# Exploring minibinder mutations against a bacterial PD-(D/E)XK nuclease domain-containing protein

The target is a bacterial PD-(D/E)XK nuclease domain-containing protein: MPLTGTQYANLIASYVVHNFGHRGITVYREVYLGKTIIGKNRRLDILILEEQTRVAMGLECKYQDTAGTADEKIPYALADMEQLDMPVCLVYAGKGWSGGILHMLRASPLAAYCEPDGDSLAPSDQTRELDAALAMTFKWWDLVVRGKSPFTIGKKA

The starting design is an 85-residue minibinder: SVMDRSVEEVTEDEVDELDAEEALQLLARLMESFDVNGFEIPQEAIDAYRLLVKSEQYDDLKPKQKMFKRNALRALKKSLAKQLQ

Folding the sequences together gives this model.
């Protein structure tokens, strides 16, 4: 069954809580941040707050399983997010995006593909773009360096 | 091993010469020896890292990978050098 937009945002929030809740973050849904450049109320689907540093990251969740009108809103969403003075990510999934929009999403540093398994919520190749965005934003360096041997001076030049 | 230098002995000039893989290895070593939560990472490095991760999945991003790596590497190296001061 295809997900609704609300179900997708809930899936992403659940994924973040499940895998990263132990890192001192709190996840909020439907958070207002004032107005956009055209005067509309800006509401984030998800706000993630790291409690000790008070660093926050906003997520907008876009899901389109079949071709639809959400396609047309991606350029505006990315442009609006570029104007925010906080870390942000457009999180997307589904197979309904046009080729032009997919190229835009893939090339944007503000966008991350993420489609967690609804049963396990396990990290996978389908979640690695969001995981990377979170790791760099919240300084989870263990996730950034995973699999790297410690540096040794004097080995390869 | 006994032959390995302490991370405190790494100079700023040595950090400047690191490639991306070596810089990540230095970061891993610093995590063992120092509190790295105070690292300052500029937004351009965060953006470049996110694009680097995506370029590993999508062939159409490869032509820009060198620029993304260079920007991320430069910013990471500046943060590492500052941590070693």
């Amino acid at each position: 069954m295809p997900l609704t937009g609300t179900q997708y945002a809930n899936l992403i929030a659940s994924y973040v809580v499940h895998n990263f809740g132990h890192r001192g973050i709190t996840v909020y849904r439907e958070v207002y941040l004032g107005k956009t450049i055209i005067g509309k109320n800006r509401r984030l689907d998800i706000l993630i707050l790291e409690e000790q540093t008070r660093v926050a990251m906003g997520l907008e969740c876009k899901y389109q399983d079949t071709a639809g009108t959400a396609d047309e809103k991606i350029p505006y969403a990315l442009a609006d997010m570029e104007q925010l003075d906080m870390p942000v990510c457009l999180v997307y999934a589904g197979k309904g995006w046009s080729g032009g929009i997919l190229h835009m999403l893939r090339a944007s540093p503000l966008a991350a593909y993420c489609e967690p398994d609804g049963d396990s919520l396990a990290p996978s190749d389908q979640t690695r773009e969001l995981d990377a965005a979170l790791a760099m934003t919240f300084k989870w360096w263990d996730l950034v360096v995973r699999g790297k041997s410690p540096f040794t001076i004097g080995k390869k030049a | 091993s006994v032959m390995d230098r302490s991370v405190e002995e790494v100079t700023e000039d040595e950090v400047d010469e690191l490639d991306a893989e070596e810089a990540l290895q230095l970061l891993a070593r610093l995590m063992e020896s120092f509190d790295v939560n105070g690292f300052e990472i500029p937004q351009e490095a965060i953006d470049a890292y996110r694009l680097l991760v995506k370029s590993e999945q999508y062939d159409d991003l490869k032509p820009k990978q060198k620029m993304f790596k260079r920007n991320a590497l430069r910013a990471l190296k500046k943060s590492l050098a500052k941590q070693l001061q």

The binder sits mainly on its second and third helices. Helix 2 lies against the target's Trp141, Val145, Lys148 and Phe151. Helix 3 covers the target's Met136 and extends Arg50 and Lys54 toward the backbone in and around the target's Ser108–Leu110 loop. Beyond it, binder Tyr58 and Leu61 rest on target Arg106.

All structures and binding effects here are computed rather than measured, so they may be mistaken. Each variant is compared with the parent sequence, meaning the best design so far, and every mutation is in the binder.

## p.Asp13Glu and p.Asp35Thr

Together, p.Asp13Glu and p.Asp35Thr are computed to be favorable, and both are carried forward. Position 13, in helix 1, has no lasting target contact in either form. In helix 2, Thr35 grazes target Lys139 and Trp141, which aspartate did not engage. Binder Glu21 also gains a salt bridge to target Arg128. A neutral threonine may suit the tryptophan's surroundings, but neither mutation is tested alone.

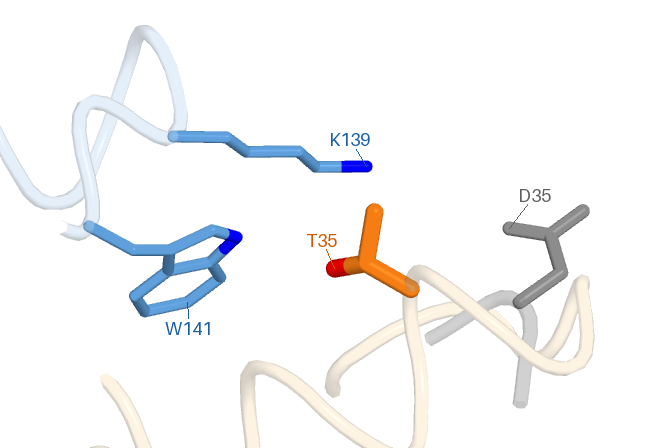
The p.Asp35Thr site, with the old binder laid onto the new pose, shows the old side chain in gray, the new in orange, and target Lys139 and Trp141 in blue. Each close-up shows one of several predicted models, with close polar atoms joined by dashes; some don't hold up in repeat predictions, and the text doesn't count them.

## p.Glu32Asp

Shortening a helix 2 acid with p.Glu32Asp scores below the parent sequence. Aspartate still lies against target Trp141 and adds a hydrogen bond to it. However, binder Glu21 loses its salt bridge to target Arg128, and binder Gln57 its bond to target Asp125. These distant losses may outweigh the local gain.

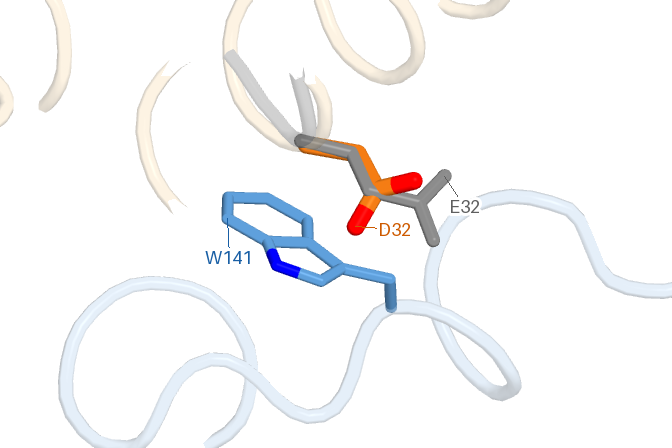
The p.Glu32Asp site is shown beside target Trp141.

## p.Glu56Val and p.Asp60Glu

The variant with p.Glu56Val and p.Asp60Glu scores above the parent sequence and replaces it. Position 56, in helix 3, only brushes target Arg128 before and after. In helix 4, Glu60 keeps the hydrogen bond to target His103 and adds a salt bridge to target Arg106. Glutamate's extra methylene plausibly supplies the reach, although the valine may contribute too.

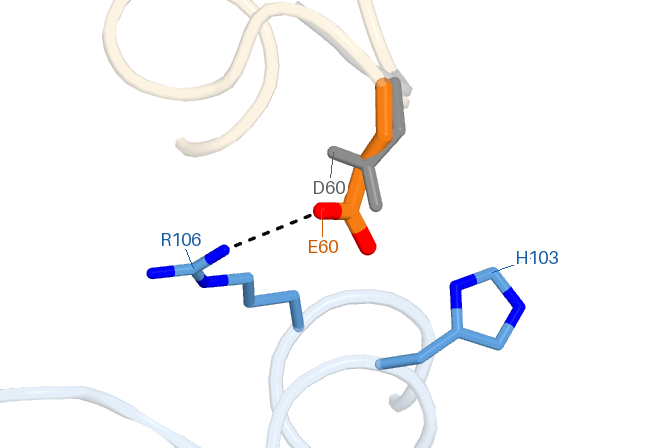
Target His103 and Arg106 are drawn around p.Asp60Glu.

## p.Thr35Lys

The mutation p.Thr35Lys is computed to be strongly unfavorable. Threonine rests against target Lys139 in the parent sequence, while lysine touches both that residue and target Trp141. Binder Glu21 also loses its salt bridge to target Lys148. Placing a positive charge beside another lysine may cost more than the added packing returns.

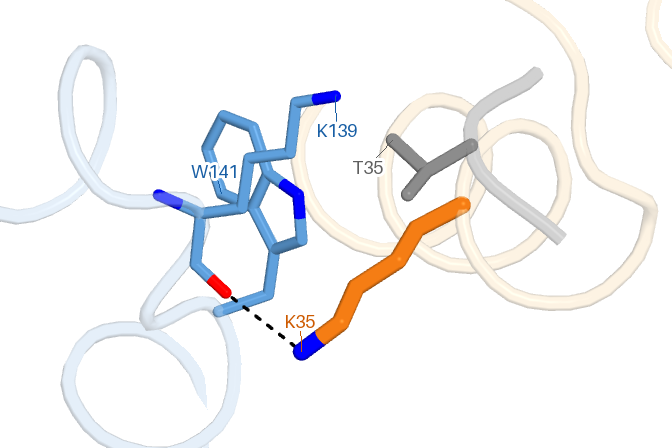
The p.Thr35Lys site appears with target Lys139 and Trp141.

## p.Leu24Gln and p.Asp47Ser

Combining p.Leu24Gln with p.Asp47Ser scores below the parent sequence. In helix 2, glutamine gives up leucine's faint contact with target Arg128. In helix 3, serine lies on target Pro109 as aspartate did. Target Arg128 also loses its pairing with binder Glu21 and trades packing against binder Val53 for a bond to its backbone. This rearrangement may explain the decline.

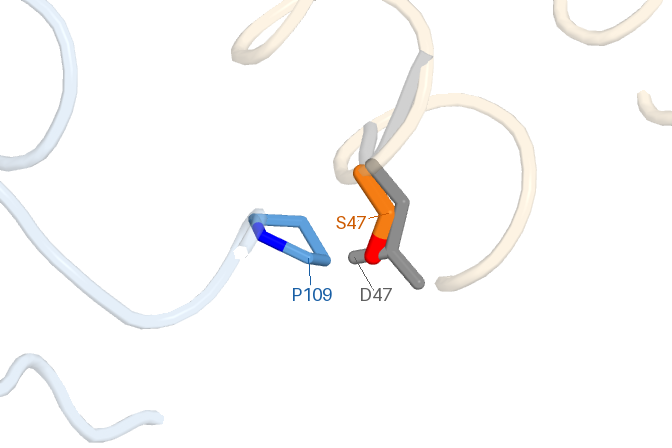
The p.Asp47Ser site is shown next to target Pro109.

## p.Glu32Thr and p.Arg50Lys

The pair p.Glu32Thr and p.Arg50Lys scores far below the parent sequence. The pose shifts, and position 32 moves from target Trp141 to target Tyr76. Binder Arg50 had hydrogen-bonded to the backbone of target Pro109 and leaned on target Ala133, whereas lysine finds no stable partner. Positive charge alone may not replace arginine's reach and branched hydrogen-bonding group, though the accompanying mutation clouds that inference.

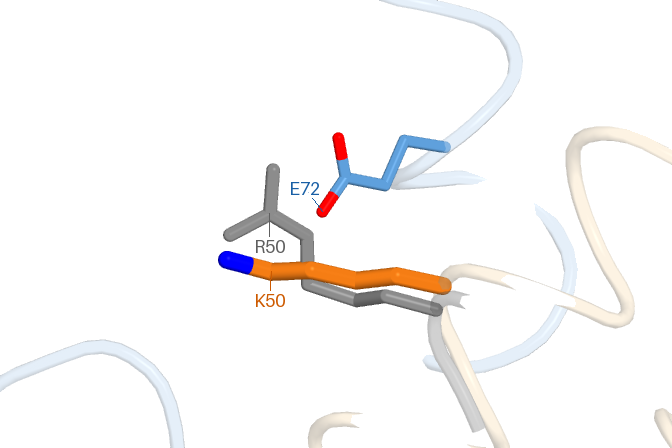
The p.Arg50Lys site is drawn with target Glu72, the old binder laid onto the new pose.

## p.Gln25Tyr and p.Ile46Trp

Introducing p.Gln25Tyr and p.Ile46Trp is computed to be highly unfavorable. In helix 2, Tyr25 exchanges a hydrogen bond to the target's Ser149 backbone for one to its Phe151 backbone, and spreads along that loop. In helix 3, Trp46 keeps target Met136 and adds target Ala133 and Thr137. Elsewhere, contacts with target Arg128 and His103 are lost. The bulky rings may gain local packing at the expense of the overall fit.

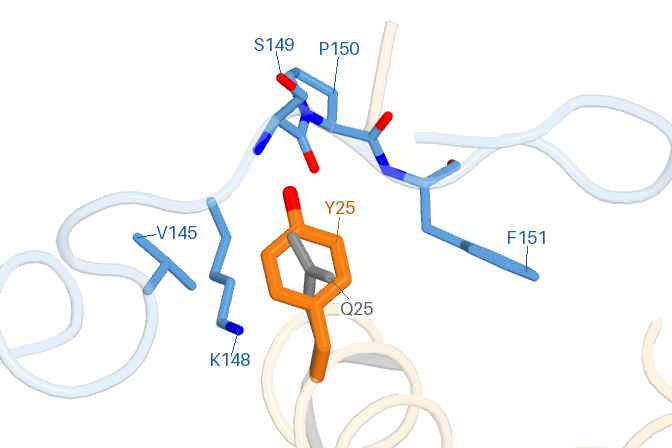
Target Val145, Lys148, Ser149, Pro150 and Phe151 are drawn around p.Gln25Tyr.

## p.Arg50Trp

On its own, p.Arg50Trp scores below the parent sequence. Tryptophan replaces arginine's bond to the target's Pro109 backbone with one to its Ala111 backbone, and covers a patch including target Ala112, Glu129 and Met136. Meanwhile, binder Glu21 loses its salt bridges to target Arg128 and Lys148. The site appears to admit a rigid ring only by disturbing helix 2.

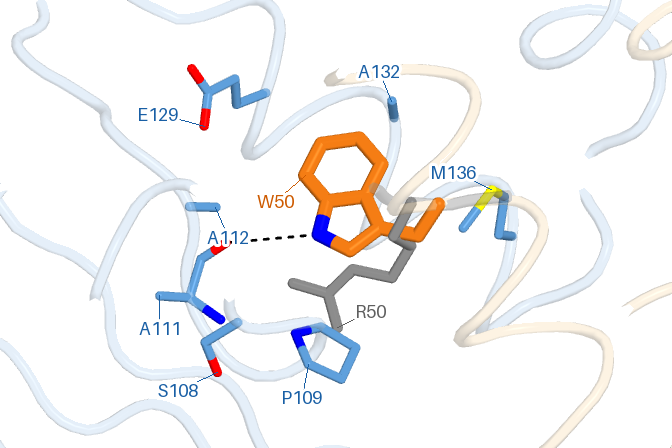
The p.Arg50Trp site is shown among target residues including Pro109, Ala111, Glu129 and Met136.

## p.Glu21Leu

In helix 2, p.Glu21Leu is computed to be strongly unfavorable. Glutamate had formed salt bridges with target Arg128 and Lys148, which leucine cannot do. The variant cannot be placed reliably on the target, so its contacts are unknown. Because this mutation stands alone, it suggests that an acid here helps anchor the binder.

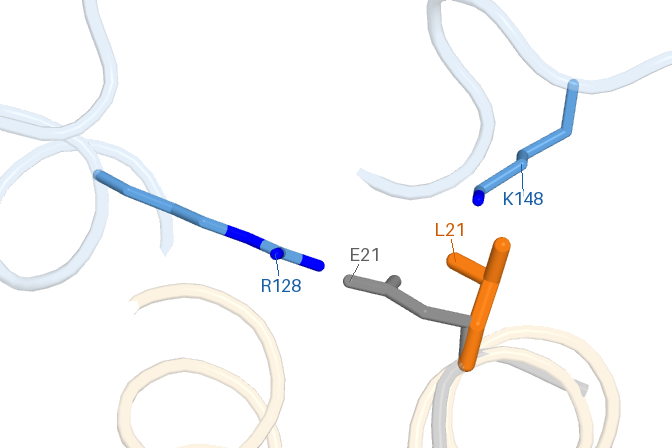
The p.Glu21Leu variant is laid onto the earlier design's pose beside target Arg128 and Lys148.

## p.Met31Val and p.Leu51Pro

With p.Met31Val and p.Leu51Pro, the design scores far below the parent sequence. No trustworthy pose emerges. Previously, binder Met31 lay against target Met136 and Trp141, and binder Leu51 against target Ala107 and Pro109. Valine has less reach than methionine, and proline tends to break helices, so either mutation could be responsible.

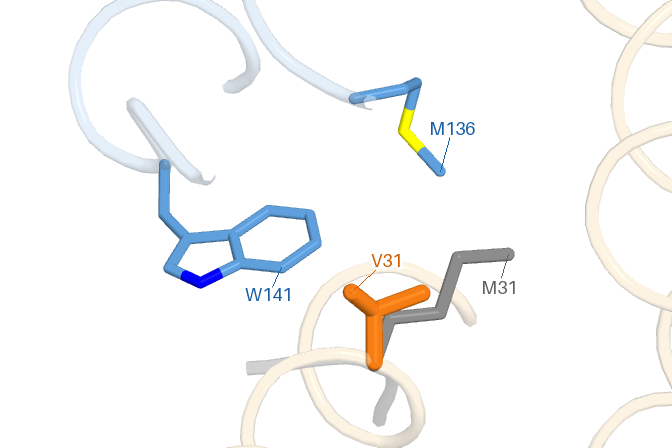
The p.Met31Val site, laid onto the earlier design's pose, appears with target Met136 and Trp141.

## p.Asp4Leu and p.Leu51Phe

The combination of p.Asp4Leu and p.Leu51Phe is computed to be unfavorable. Position 4, in the opening loop, makes no persistent target contact either way. In helix 3, phenylalanine loses leucine's packing against target Ala107 and Pro109. Although helix 2 picks up some contacts, the result suggests that shape matters at position 51 as well as hydrophobicity.

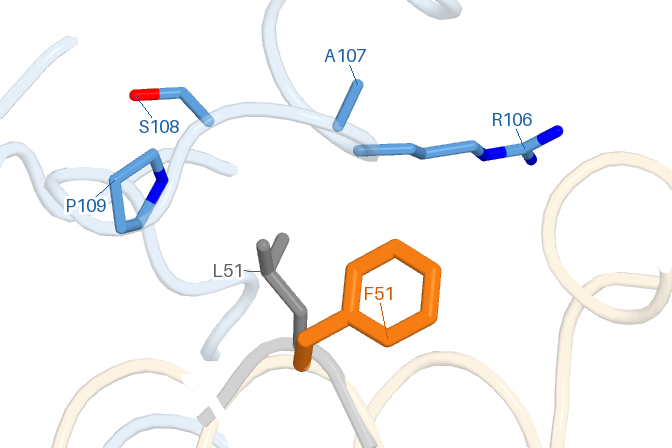
Target Arg106, Ala107, Ser108 and Pro109 are drawn beside p.Leu51Phe.

## p.Asp47Asn and p.Tyr58Asn

The variant carrying p.Asp47Asn and p.Tyr58Asn scores far below the parent sequence. Position 47 stays on target Pro109. In the loop after helix 3, Asn58 hydrogen-bonds to target Arg106 and Glu129 but lacks tyrosine's packing against the latter. Binder Glu60 also loses its bond to target His103. Polar contacts may be a poor substitute for the aromatic surface, although the mutations' effects cannot be separated.

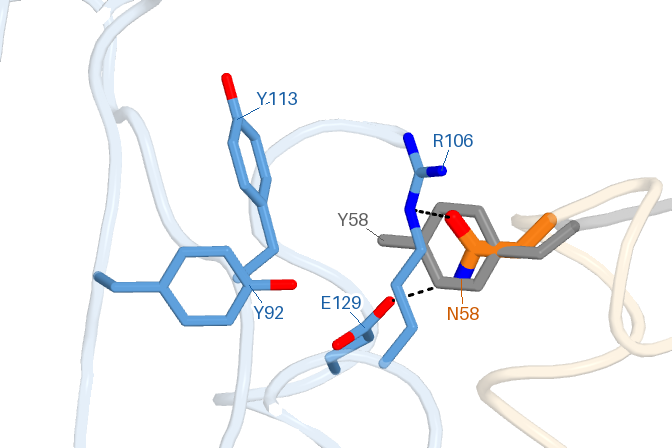
The p.Tyr58Asn site is shown with target Tyr92, Arg106, Tyr113 and Glu129.

## p.Gln57Gly

At the end of helix 3, p.Gln57Gly is computed to be favorable and joins the parent sequence. Glycine gives up glutamine's hydrogen bond to the backbone of target Asp125 and makes no lasting contact itself. The pose shifts: binder Gln25 leaves target Ser149 to bond with the backbone of target Val144 and Arg146, while binder Glu21 releases target Lys148. Glycine's flexibility and small size may let the binder settle differently.

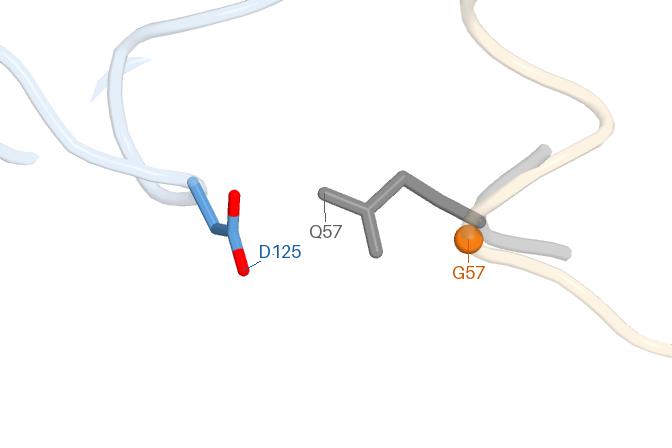
The p.Gln57Gly site appears beside target Asp125.

## p.Glu13Asp and p.Leu24Ala

Pairing p.Glu13Asp with p.Leu24Ala scores below the new parent sequence. Position 13 remains off the interface, and alanine loses leucine's light touch on target Arg128. The pose moves, separating binder Glu21 from that arginine and breaking binder Gln25's bonds to the target backbone. Leucine may support this arrangement indirectly, since its own contact seems too slight to explain the result.

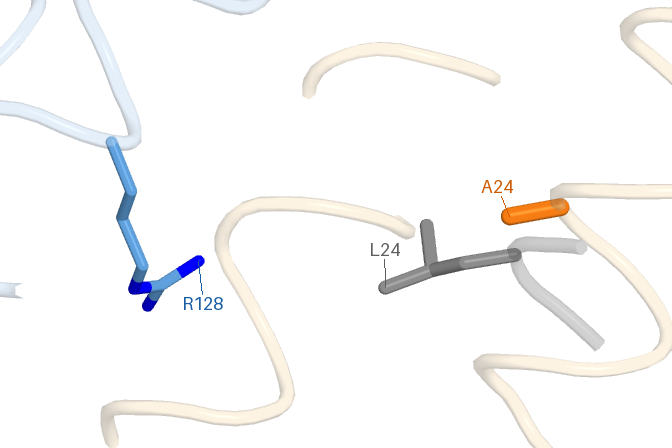
The p.Leu24Ala site is drawn with target Arg128.

## p.Leu24Met and p.Ala28Leu

Together in helix 2, p.Leu24Met and p.Ala28Leu are computed to be highly unfavorable. Methionine loses the glancing contact with target Arg128, while Leu28 keeps alanine's contact with target Val144 and also reaches target Trp141. Binder Glu21 loses its salt bridge, and binder Gln25 its hydrogen bonds. A larger residue at position 28 may wedge the helix away from these partners.

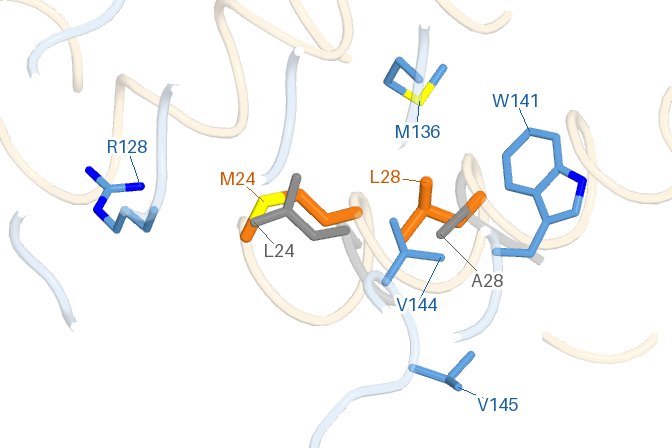
The p.Ala28Leu and p.Leu24Met sites appear with target Arg128, Met136, Trp141, Val144 and Val145.

## p.Glu21Arg and p.Lys54Ser

The pair p.Glu21Arg and p.Lys54Ser scores far below the parent sequence. Arg21 loses glutamate's salt bridge to target Arg128, which probably now repels it. In helix 3, Lys54 had bonded to the backbone of target Leu105, Arg106, Ser108 and Ala111. The much shorter serine leaves that cluster and only bonds to target Arg128 through its own backbone. Either loss could be costly.

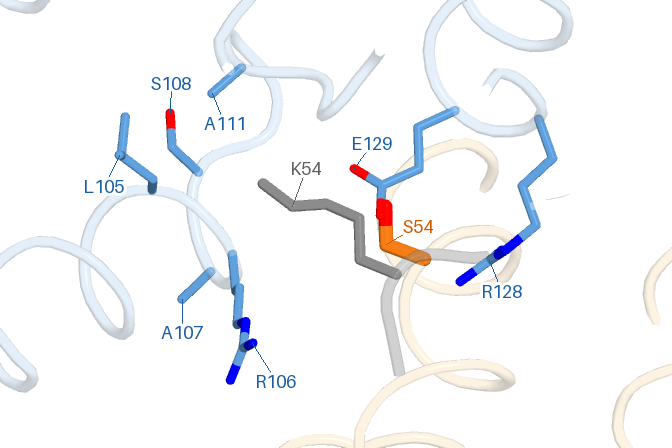
The p.Lys54Ser site is shown among target residues including Leu105, Arg106, Ser108, Ala111 and Arg128.

## p.Glu32Phe and p.Glu60Asp

Combining p.Glu32Phe and p.Glu60Asp is computed to be strongly unfavorable. Phenylalanine stays against target Trp141 but cannot keep the salt bridge that binder Glu32 now makes with target Lys148. Asp60 bonds to target His103 instead of pairing with target Arg106. Binder Glu21 also switches from target Arg128 to target Arg146. Disrupted charge pairing across the interface is a plausible cause.

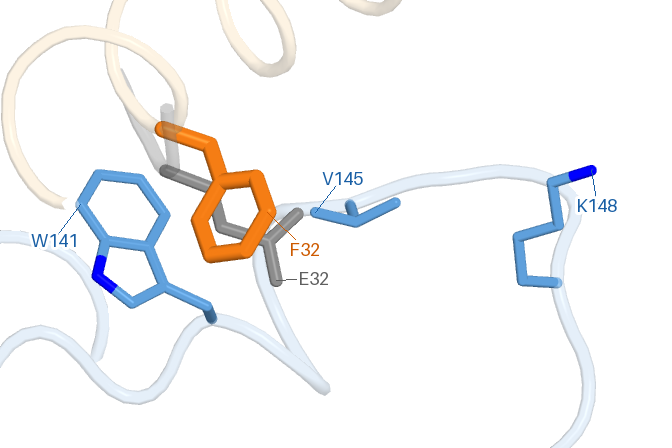
Target Trp141, Val145 and Lys148 are drawn around p.Glu32Phe.

## The resulting design

The best design carries p.Asp13Glu, p.Asp35Thr, p.Glu56Val, p.Gln57Gly and p.Asp60Glu. It scores far above the starting design, and its interface is predicted with confidence.

Its sequence is: SVMDRSVEEVTEEEVDELDAEEALQLLARLMESFTVNGFEIPQEAIDAYRLLVKSVGYDELKPKQKMFKRNALRALKKSLAKQLQ

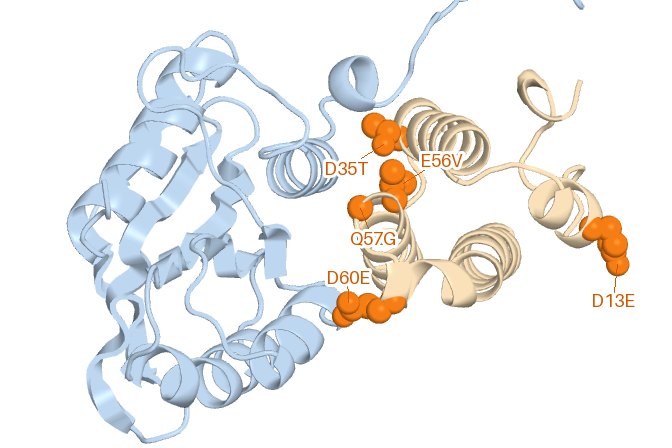
The whole final complex shows the target in pale blue and the binder in pale orange, with side chains that differ from the start as orange spheres.

## What this target wants from a binder

The predictions favor glutamates facing the target's basic residues: binder Glu21 at target Arg128, binder Glu32 at target Lys148, and binder Glu60 at target Arg106. Single mutations support the choice of glutamate at positions 21 and 32, and the Glu21 bridge to Arg128 disappears in many unfavorable variants.

They also favor long hydrogen-bond donors that reach the target's backbone, namely binder Gln25, Arg50 and Lys54. Moderately sized hydrophobic residues supply packing, with binder Met31 and Ile46 on target Met136, and binder Leu51 on target Ala107 and Pro109. Binder Tyr58 lays its ring against target Arg106 and Glu129. The preferred binder keeps leucine at position 24, a small alanine at 28, a neutral threonine at 35 and glycine at 57. Many of these preferences rest on paired mutations and remain tentative.

The predictions argue against positive charge at binder positions 21 and 35, shortened side chains where reach matters, and proline within helix 3. They also discourage extra bulk at positions 25, 28, 46 and 50, where new local contacts come with losses elsewhere in the interface.